Side-chain replacements in a nanobody against an ArsR/SmtB family transcription factor

The target was an ArsR/SmtB family transcription factor from the Rhizobium/Agrobacterium group. The site was mostly helical, with a short loop, and mixed hydrophobic side chains with charged ones. Every structure and binding outcome described here was computed, and none was measured.

Target sequence: MRLDGQTISNAATLLSAMENPKRLVILQILLEGEMPVGQLSQKVGLSQSALSQHLSKLRSAKLVQTRRDAQTIYYFSHSEAVRRLLATLEEIFVERPAVRLSNSVQ

Starting nanobody sequence: QLQLVESGGGLVQAGGSMRLSCAASGSISTDSMGWHRQAPGKQRELVAAIGLIKTDYDDSVKGRFTISRDNTKNTVYLQMNSLKVEDTAVYYCARLSFLSYRPLYWGQGTQVTVSS

Co-folded model of the target and the binder:
Amino acid sequence: MRLDGQTISNAATLLSAMENPKRLVILQILLEGEMPVGQLSQKVGLSQSALSQHLSKLRSAKLVQTRRDAQTIYYFSHSEAVRRLLATLEEIFVERPAVRLSNSVQ
Amino acid sequence: QLQLVESGGGLVQAGGSMRLSCAASGSISTDSMGWHRQAPGKQRELVAAIGLIKTDYDDSVKGRFTISRDNTKNTVYLQMNSLKVEDTAVYYCARLSFLSYRPLYWGQGTQVTVSS
Repeated sequence: MRLDGQTISNAATLLSAMENPKRLVILQILLEGEMPVGQLSQKVGLSQSALSQHLSKLRSAKLVQTRRDAQTIYYFSHSEAVRRLLATLEEIFVERPAVRLSNSVQ
Repeated sequence: QLQLVESGGGLVQAGGSMRLSCAASGSISTDSMGWHRQAPGKQRELVAAIGLIKTDYDDSVKGRFTISRDNTKNTVYLQMNSLKVEDTAVYYCARLSFLSYRPLYWGQGTQVTVSS
């Protein structure tokens, strides 16, 4: 398979945005349904400022979107690329438990 | 893989209630979980699923059964009300794939028998 320069750049941007354990969980939640920032902060166990930094990275990579309802901002994700990548990671690590990355760099 | 252990099954009269529990050996806070059942001679079928933020039910149990979880106890519950003889089955707790709810692995099951 040959990737052109733009495709390589897009893939690297996607992977860089997803490479963090908290951002993976945030994406899982937001693919299932939308959530206000305050609820999301509690759900993932992050301060709102730490969550804001993660959400900024995800927004910049266009992996999450927002909508406003009155004074509440909801986050969600409709990214098919993220959905497919997360499903593949689940296949690798959950469905095929013989694949283990013990002591991997994080 | 988490170990999943179901409990709470037994014999109950039609119209009665029962609560099943599924204790997991570790955190389930980021998992999709579900209850399936298998009646004699039938295929195992999804009864209820709980995702990170949503729940889903088979039409045959909607309004009668409630799935819930307590992440601090790593436990999933199935509250079953208005039980019918056709609810008789072995009930299995399962970890589900996060969006498709395809069962990935199971507990050993607990028998529920509803008598008329």

Numbering is sequential along each chain and follows no antibody scheme. At the start, the binder's CDR1 loop touched target V25, and CDR2 lay against target Q28, I29, E32, G33, M35 and K43. CDR3 ran along the target from R83 to E95. Each variant was made from the best design so far, called the working design.

The first variant replaced T with Y at position 30 in CDR1. Of the two, the starting design and the variant, the better predicted binder was the variant, which became the working design. Both side chains rested on target V25, and binder L99 gained contact with target E32. The aromatic ring probably covered the hydrophobic valine more fully than threonine had.

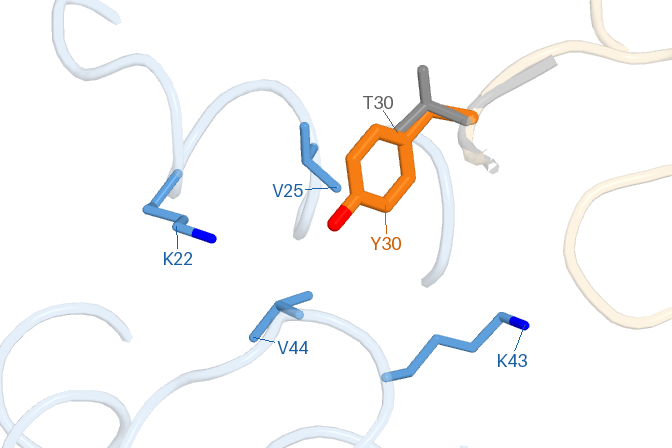
T to Y at position 30, with the old side chain gray, the new one orange, and target K22, V25, K43 and V44 blue. Each close-up shows one of several predicted models, with close polar atoms joined by dashes; a bond that most other predictions lack is treated as absent in the text.

With F to L at position 98 in CDR3, predicted binding was weaker than for the working design. Leucine kept the contact with target L86 and the backbone hydrogen bond to target E90, but touched target Q28 in place of A87. A new hydrogen bond from binder S97 to target E90 did not compensate, suggesting that the broad ring filled this surface better.

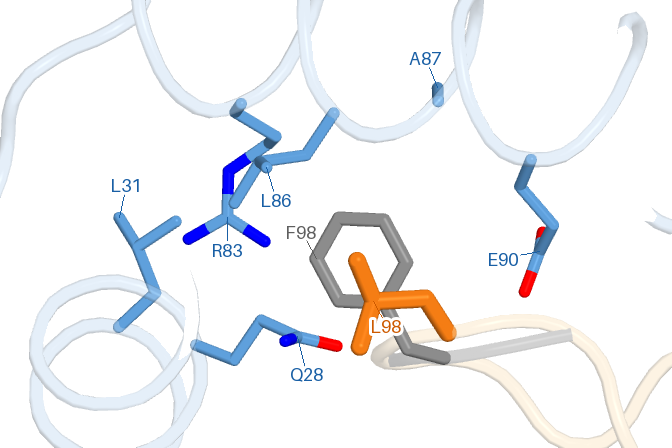
F to L at position 98, with target Q28, L86, A87 and E90.

After I to V at position 53 in CDR2, computed affinity was on par with the working design, so isoleucine stayed. Valine kept the backbone hydrogen bond to target E32 and the packing on target E32 and G33, while trading target M35 and K43 for I29. Binder K54 lost its bond to the target E32 backbone. Either branched side chain seemed adequate.

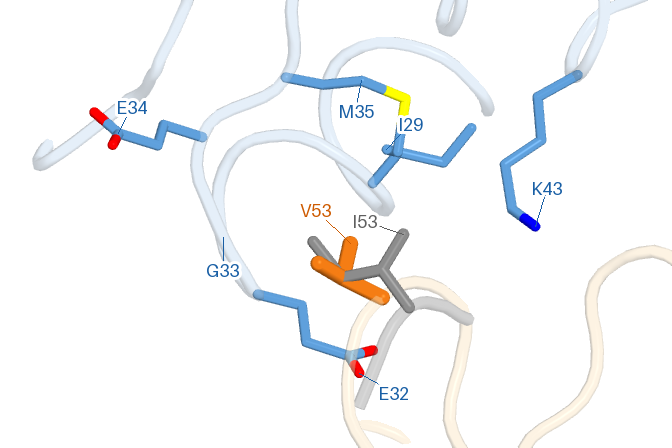
I to V at position 53, with target I29, E32, G33 and M35.

A variant combining L to Y at position 52, I to N at position 53 and K to R at position 54 was predicted to bind far less tightly than the working design. All three original CDR2 residues had hydrogen-bonded through their backbones to target E32. The variant could not be placed reliably, and no single replacement could be blamed.

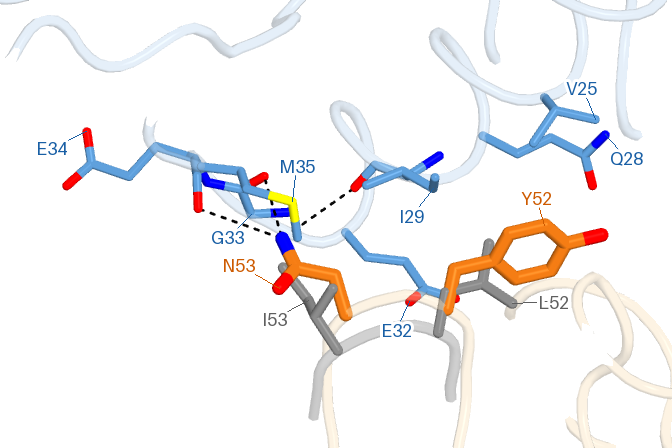
L to Y at position 52 and I to N at position 53, with target Q28, I29, E32 and M35.

The next variant carried L to W at position 52, I to R at position 53 and S to H at position 97. Of the two designs, the working design was by far the better predicted binder. Its L52 and I53 packed around target I29 and M35, while its S97 only grazed target E90. The larger side chains may have crowded the interface, but no dependable pose emerged to show this.

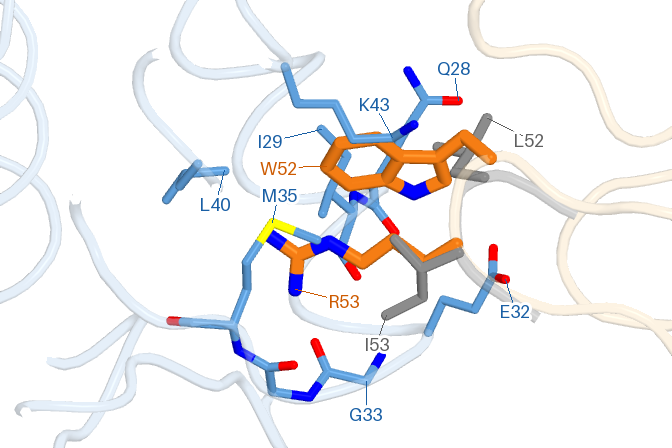
L to W at position 52 and I to R at position 53, laid onto the working design's pose beside target I29, E32 and M35.

With L to D at position 99 in CDR3, modelled binding was weaker than for the working design. Leucine had packed against target L31, E32 and R83, whereas aspartate only brushed target R83 and A87. It formed no salt bridge with the arginine, so packing was apparently lost for little return.

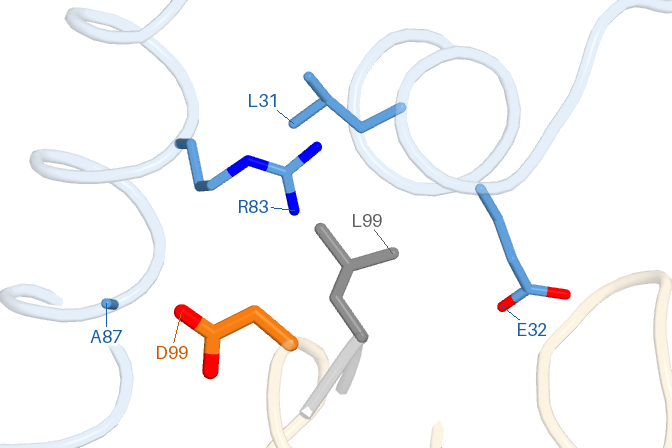
L to D at position 99, with target L31, E32, R83 and A87.

After L to G at position 99, computed affinity declined relative to the working design. Glycine lost leucine's contacts with target L31, E32 and R83 and made no lasting ones of its own. The missing side chain, and perhaps a looser loop, could account for this.

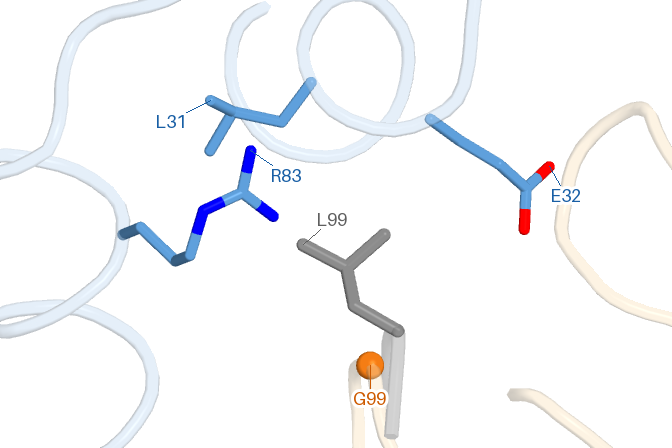
L to G at position 99, with target L31, E32 and R83.

The variant with L to R at position 104 in CDR3 was predicted to bind less tightly than the working design. Leucine had lain against target E90 and E95. The pose shifted, leaving arginine against target V94, with a hydrogen bond between its backbone and that of target A98. Binder R44 and W106 picked up target L101 and V99, respectively, but binder R95 left target V94 and binder R102 lost its salt bridge to target E95. Nearby glutamates thus did not make this a good place for a positive charge.

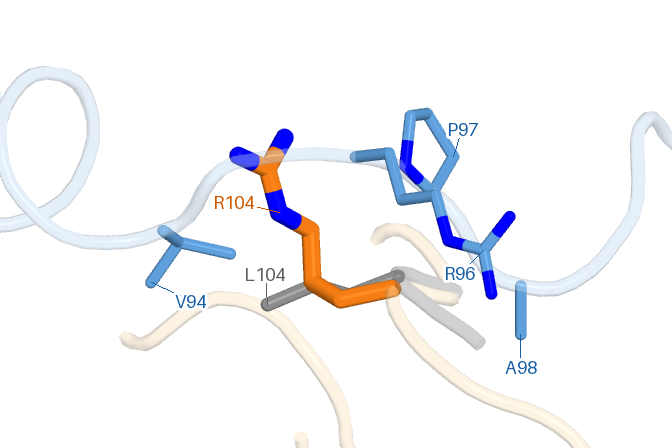
L to R at position 104, with the earlier binder laid onto the new pose beside target V94, R96, P97 and A98.

Between the working design and a variant with only L to Y at position 52, the better predicted binder was the working design. Tyrosine kept leucine's packing on target Q28 and I29 and added a hydrogen bond to that glutamine. However, its backbone bond to target K43 disappeared, as did the bond from binder K54 to the target E32 backbone. The ring may have nudged CDR2 out of place.

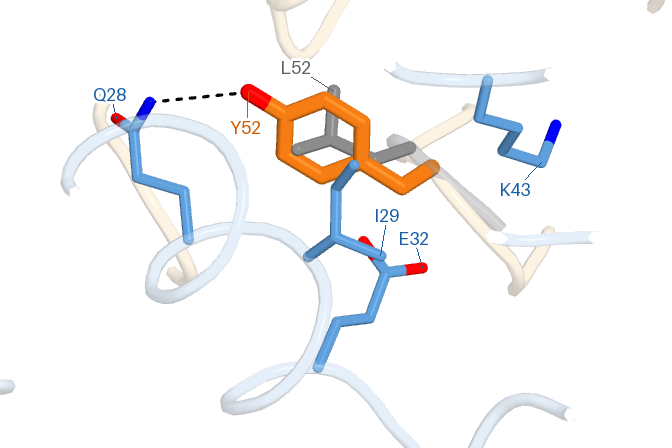
L to Y at position 52, with target Q28, I29, E32 and K43.

With L to F at position 52, predicted binding was also weaker than for the working design. Phenylalanine retained all of leucine's contacts and added packing on target E32, yet binder K54 again lost its bond to that residue's backbone. That both rings fared worse pointed to bulk, more than tyrosine's hydroxyl, as the difficulty.

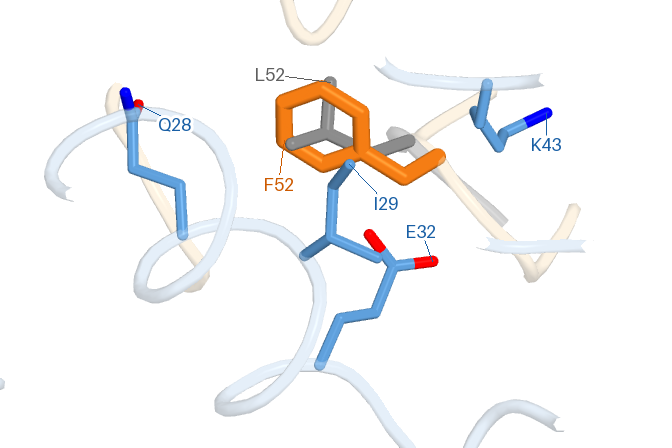
L to F at position 52, with target Q28, I29, E32 and K43.

After L to R at position 52, S to E at position 97 and F to N at position 98, computed affinity fell far below that of the working design, and the pose was uncertain. Hydrophobic side chains facing target I29 and L86 had become charged or polar, and a negative charge had been added near target E90. Any of these could have contributed.

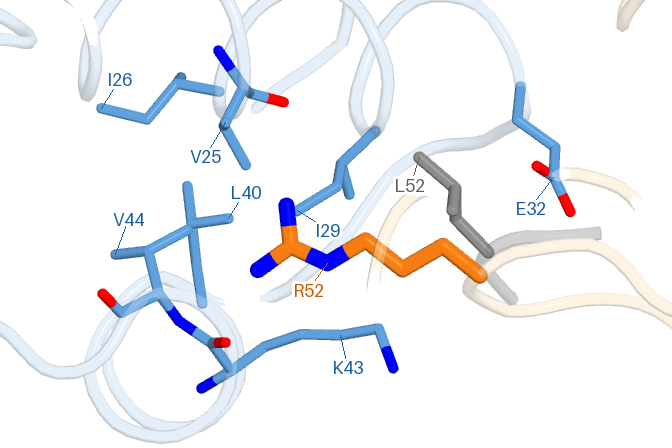
L to R at position 52, laid onto the working design's pose beside target V25, I29, E32 and K43.

A variant with Y to W at position 30, K to L at position 54 and R to S at position 102 was expected to bind far less tightly than the working design. The original residues had supplied packing on target V25, hydrogen bonds to target E32 and the salt bridge to target E95. Serine could not form that bridge, but with all three loops altered and no credible pose, the cause remained open.

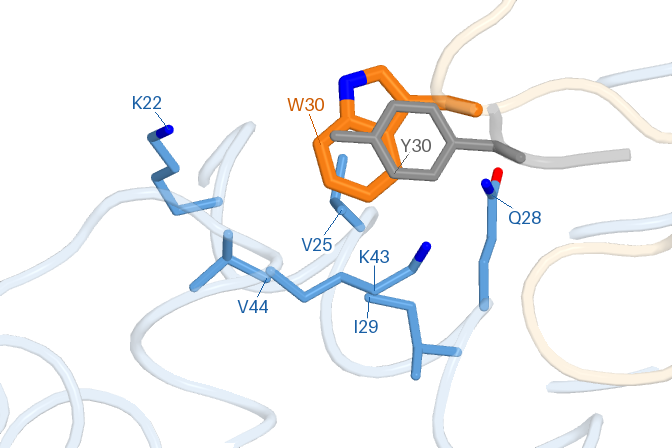
Y to W at position 30, with target V25, Q28, I29 and K43.

Between the working design and a variant with L to V at position 52, the better predicted binder was the variant, and it was carried forward. Valine kept the packing on target I29 and the backbone bond to target E32. It left target Q28 and packed against target K43 instead of hydrogen-bonding to it. Binder Y30 gained a backbone hydrogen bond to target Q28, and binder Y30 and I53 both reached target I29. The smaller side chain seemingly let its neighbours settle closer, consistent with the poorer showing of the rings.

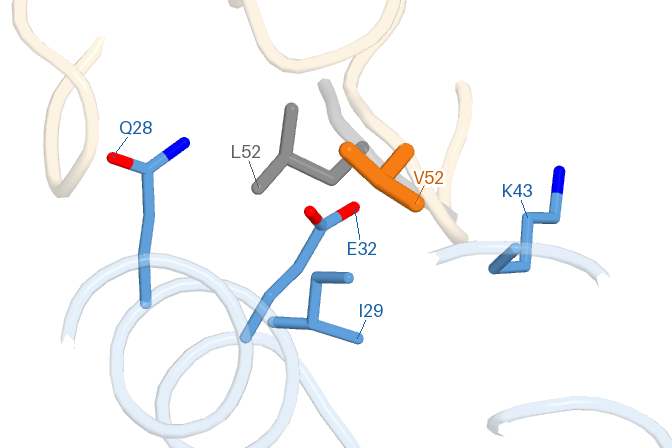
L to V at position 52, with target Q28, I29, E32 and K43.

With R to Y at position 102 in CDR3, modelled binding was weaker than for the new working design. The salt bridge to target E95 gave way to a glancing contact with target R96, and binder L104 also lost touch with that glutamate. Binder Y30 gained packing on target V44, which apparently did not make up for the charge pair.

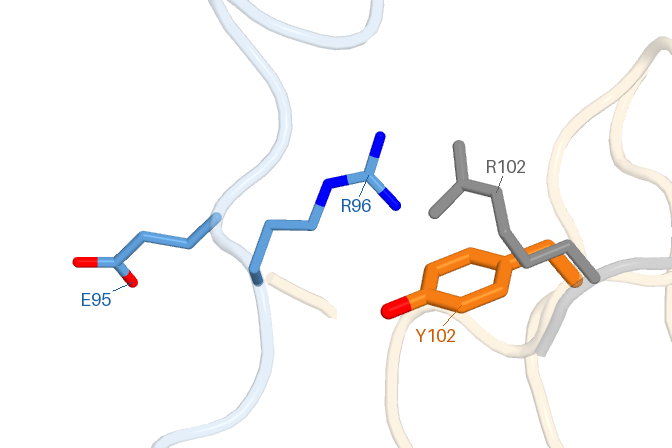
R to Y at position 102, with target E95 and R96.

After L to N at position 99, S to D at position 100 and Y to H at position 105, computed affinity improved over the working design, and all three CDR3 replacements were kept. Asparagine gave up leucine's contact with target L31, but hydrogen-bonded to target R83 and packed against it and target A87. Position 100 had no stable contact before or after. Where tyrosine had only grazed target V94, histidine packed against it and hydrogen-bonded to its backbone. Binder F98 also traded target L31 for A87. The new hydrogen bonds plausibly helped, although no replacement was tested alone.

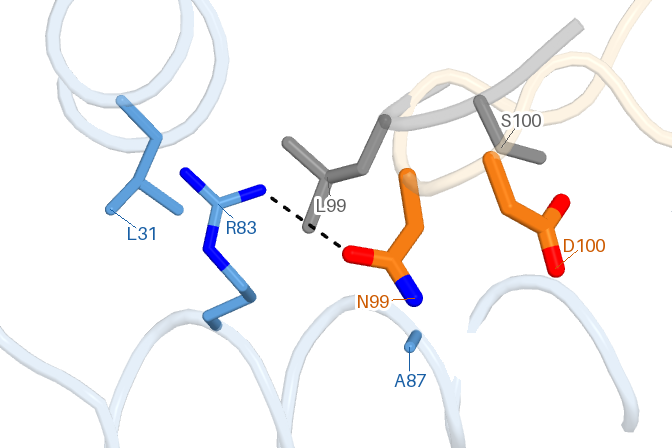
L to N at position 99 and S to D at position 100, with target L31, R83 and A87.

The variant with only F to N at position 98 was predicted to bind far less tightly than this working design, and had no reliable pose. Phenylalanine had touched target Q28, L86, A87 and E90, spanning two helical stretches. A small polar amide probably could not replace that nonpolar surface.

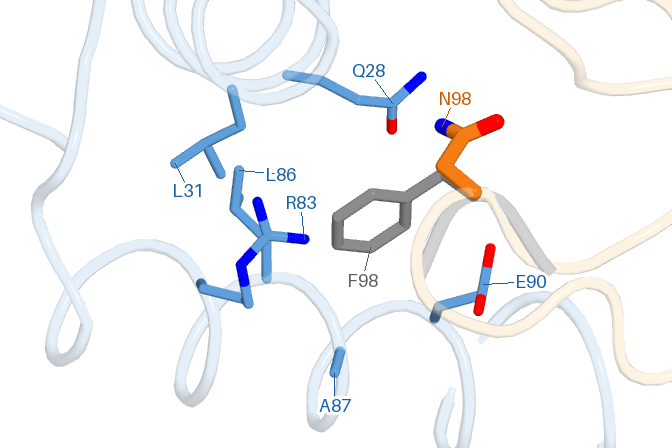
F to N at position 98, laid onto the working design's pose beside target Q28, L86, A87 and E90.

Between the working design and a variant with F to V at position 98, the working design was by far the better predicted binder. The variant could not be positioned with confidence. Valine was presumably too short to cover target L86 and A87 as the ring had. Together with the leucine result, this suggested that hydrophobicity alone was insufficient here.

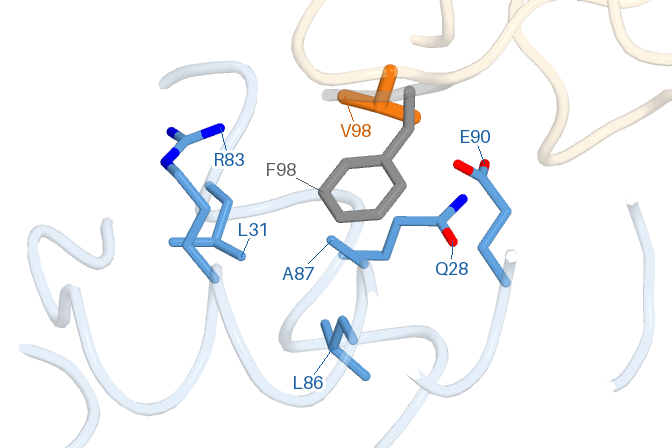
F to V at position 98, laid onto the working design's pose beside target Q28, L86, A87 and E90.

With L to Q at position 104, predicted binding was far weaker than for the working design, and no trustworthy pose remained. Leucine had packed against target E90 and E95, probably along their nonpolar stems, which would suit neither glutamine nor arginine as well. The contacts did not explain the size of the loss.

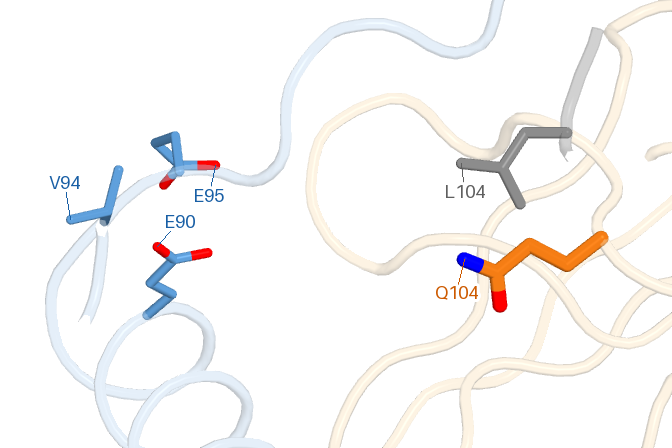
L to Q at position 104, with target E90, V94 and E95.

The best design overall carried T to Y at position 30, L to V at position 52, L to N at position 99, S to D at position 100 and Y to H at position 105. Its predicted binding was far better than that of the starting design, and its interface was modelled with confidence.

Final nanobody sequence: QLQLVESGGGLVQAGGSMRLSCAASGSISYDSMGWHRQAPGKQRELVAAIGVIKTDYDDSVKGRFTISRDNTKNTVYLQMNSLKVEDTAVYYCARLSFNDYRPLHWGQGTQVTVSS

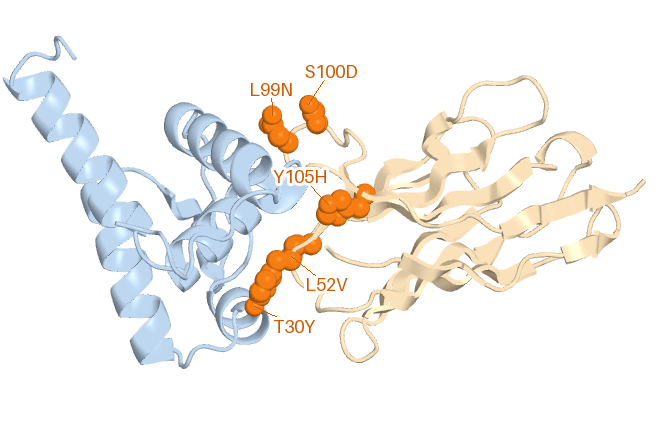
The final complex, with the target pale blue, the binder pale orange and the side chains that differ from the start as orange spheres.

In the binder's CDR3, the predictions favored a large aromatic F98 against target L86 and A87, an aliphatic L104 against target E90 and E95, and a positive R102 paired with target E95. They also favored binder N99, D100 and H105 as a set, with the neutral polar side chains hydrogen-bonding to target R83 and the target V94 backbone. In the other loops they favored an aromatic Y30 over target V25 and I29, a compact hydrophobic V52, and isoleucine or valine at position 53, with the backbone of binder positions 52 to 54 bonded to target E32. They argued against rings at position 52, smaller side chains at 98, aspartate or glycine at 99, loss of the charge at 102, and polar or charged residues at 104.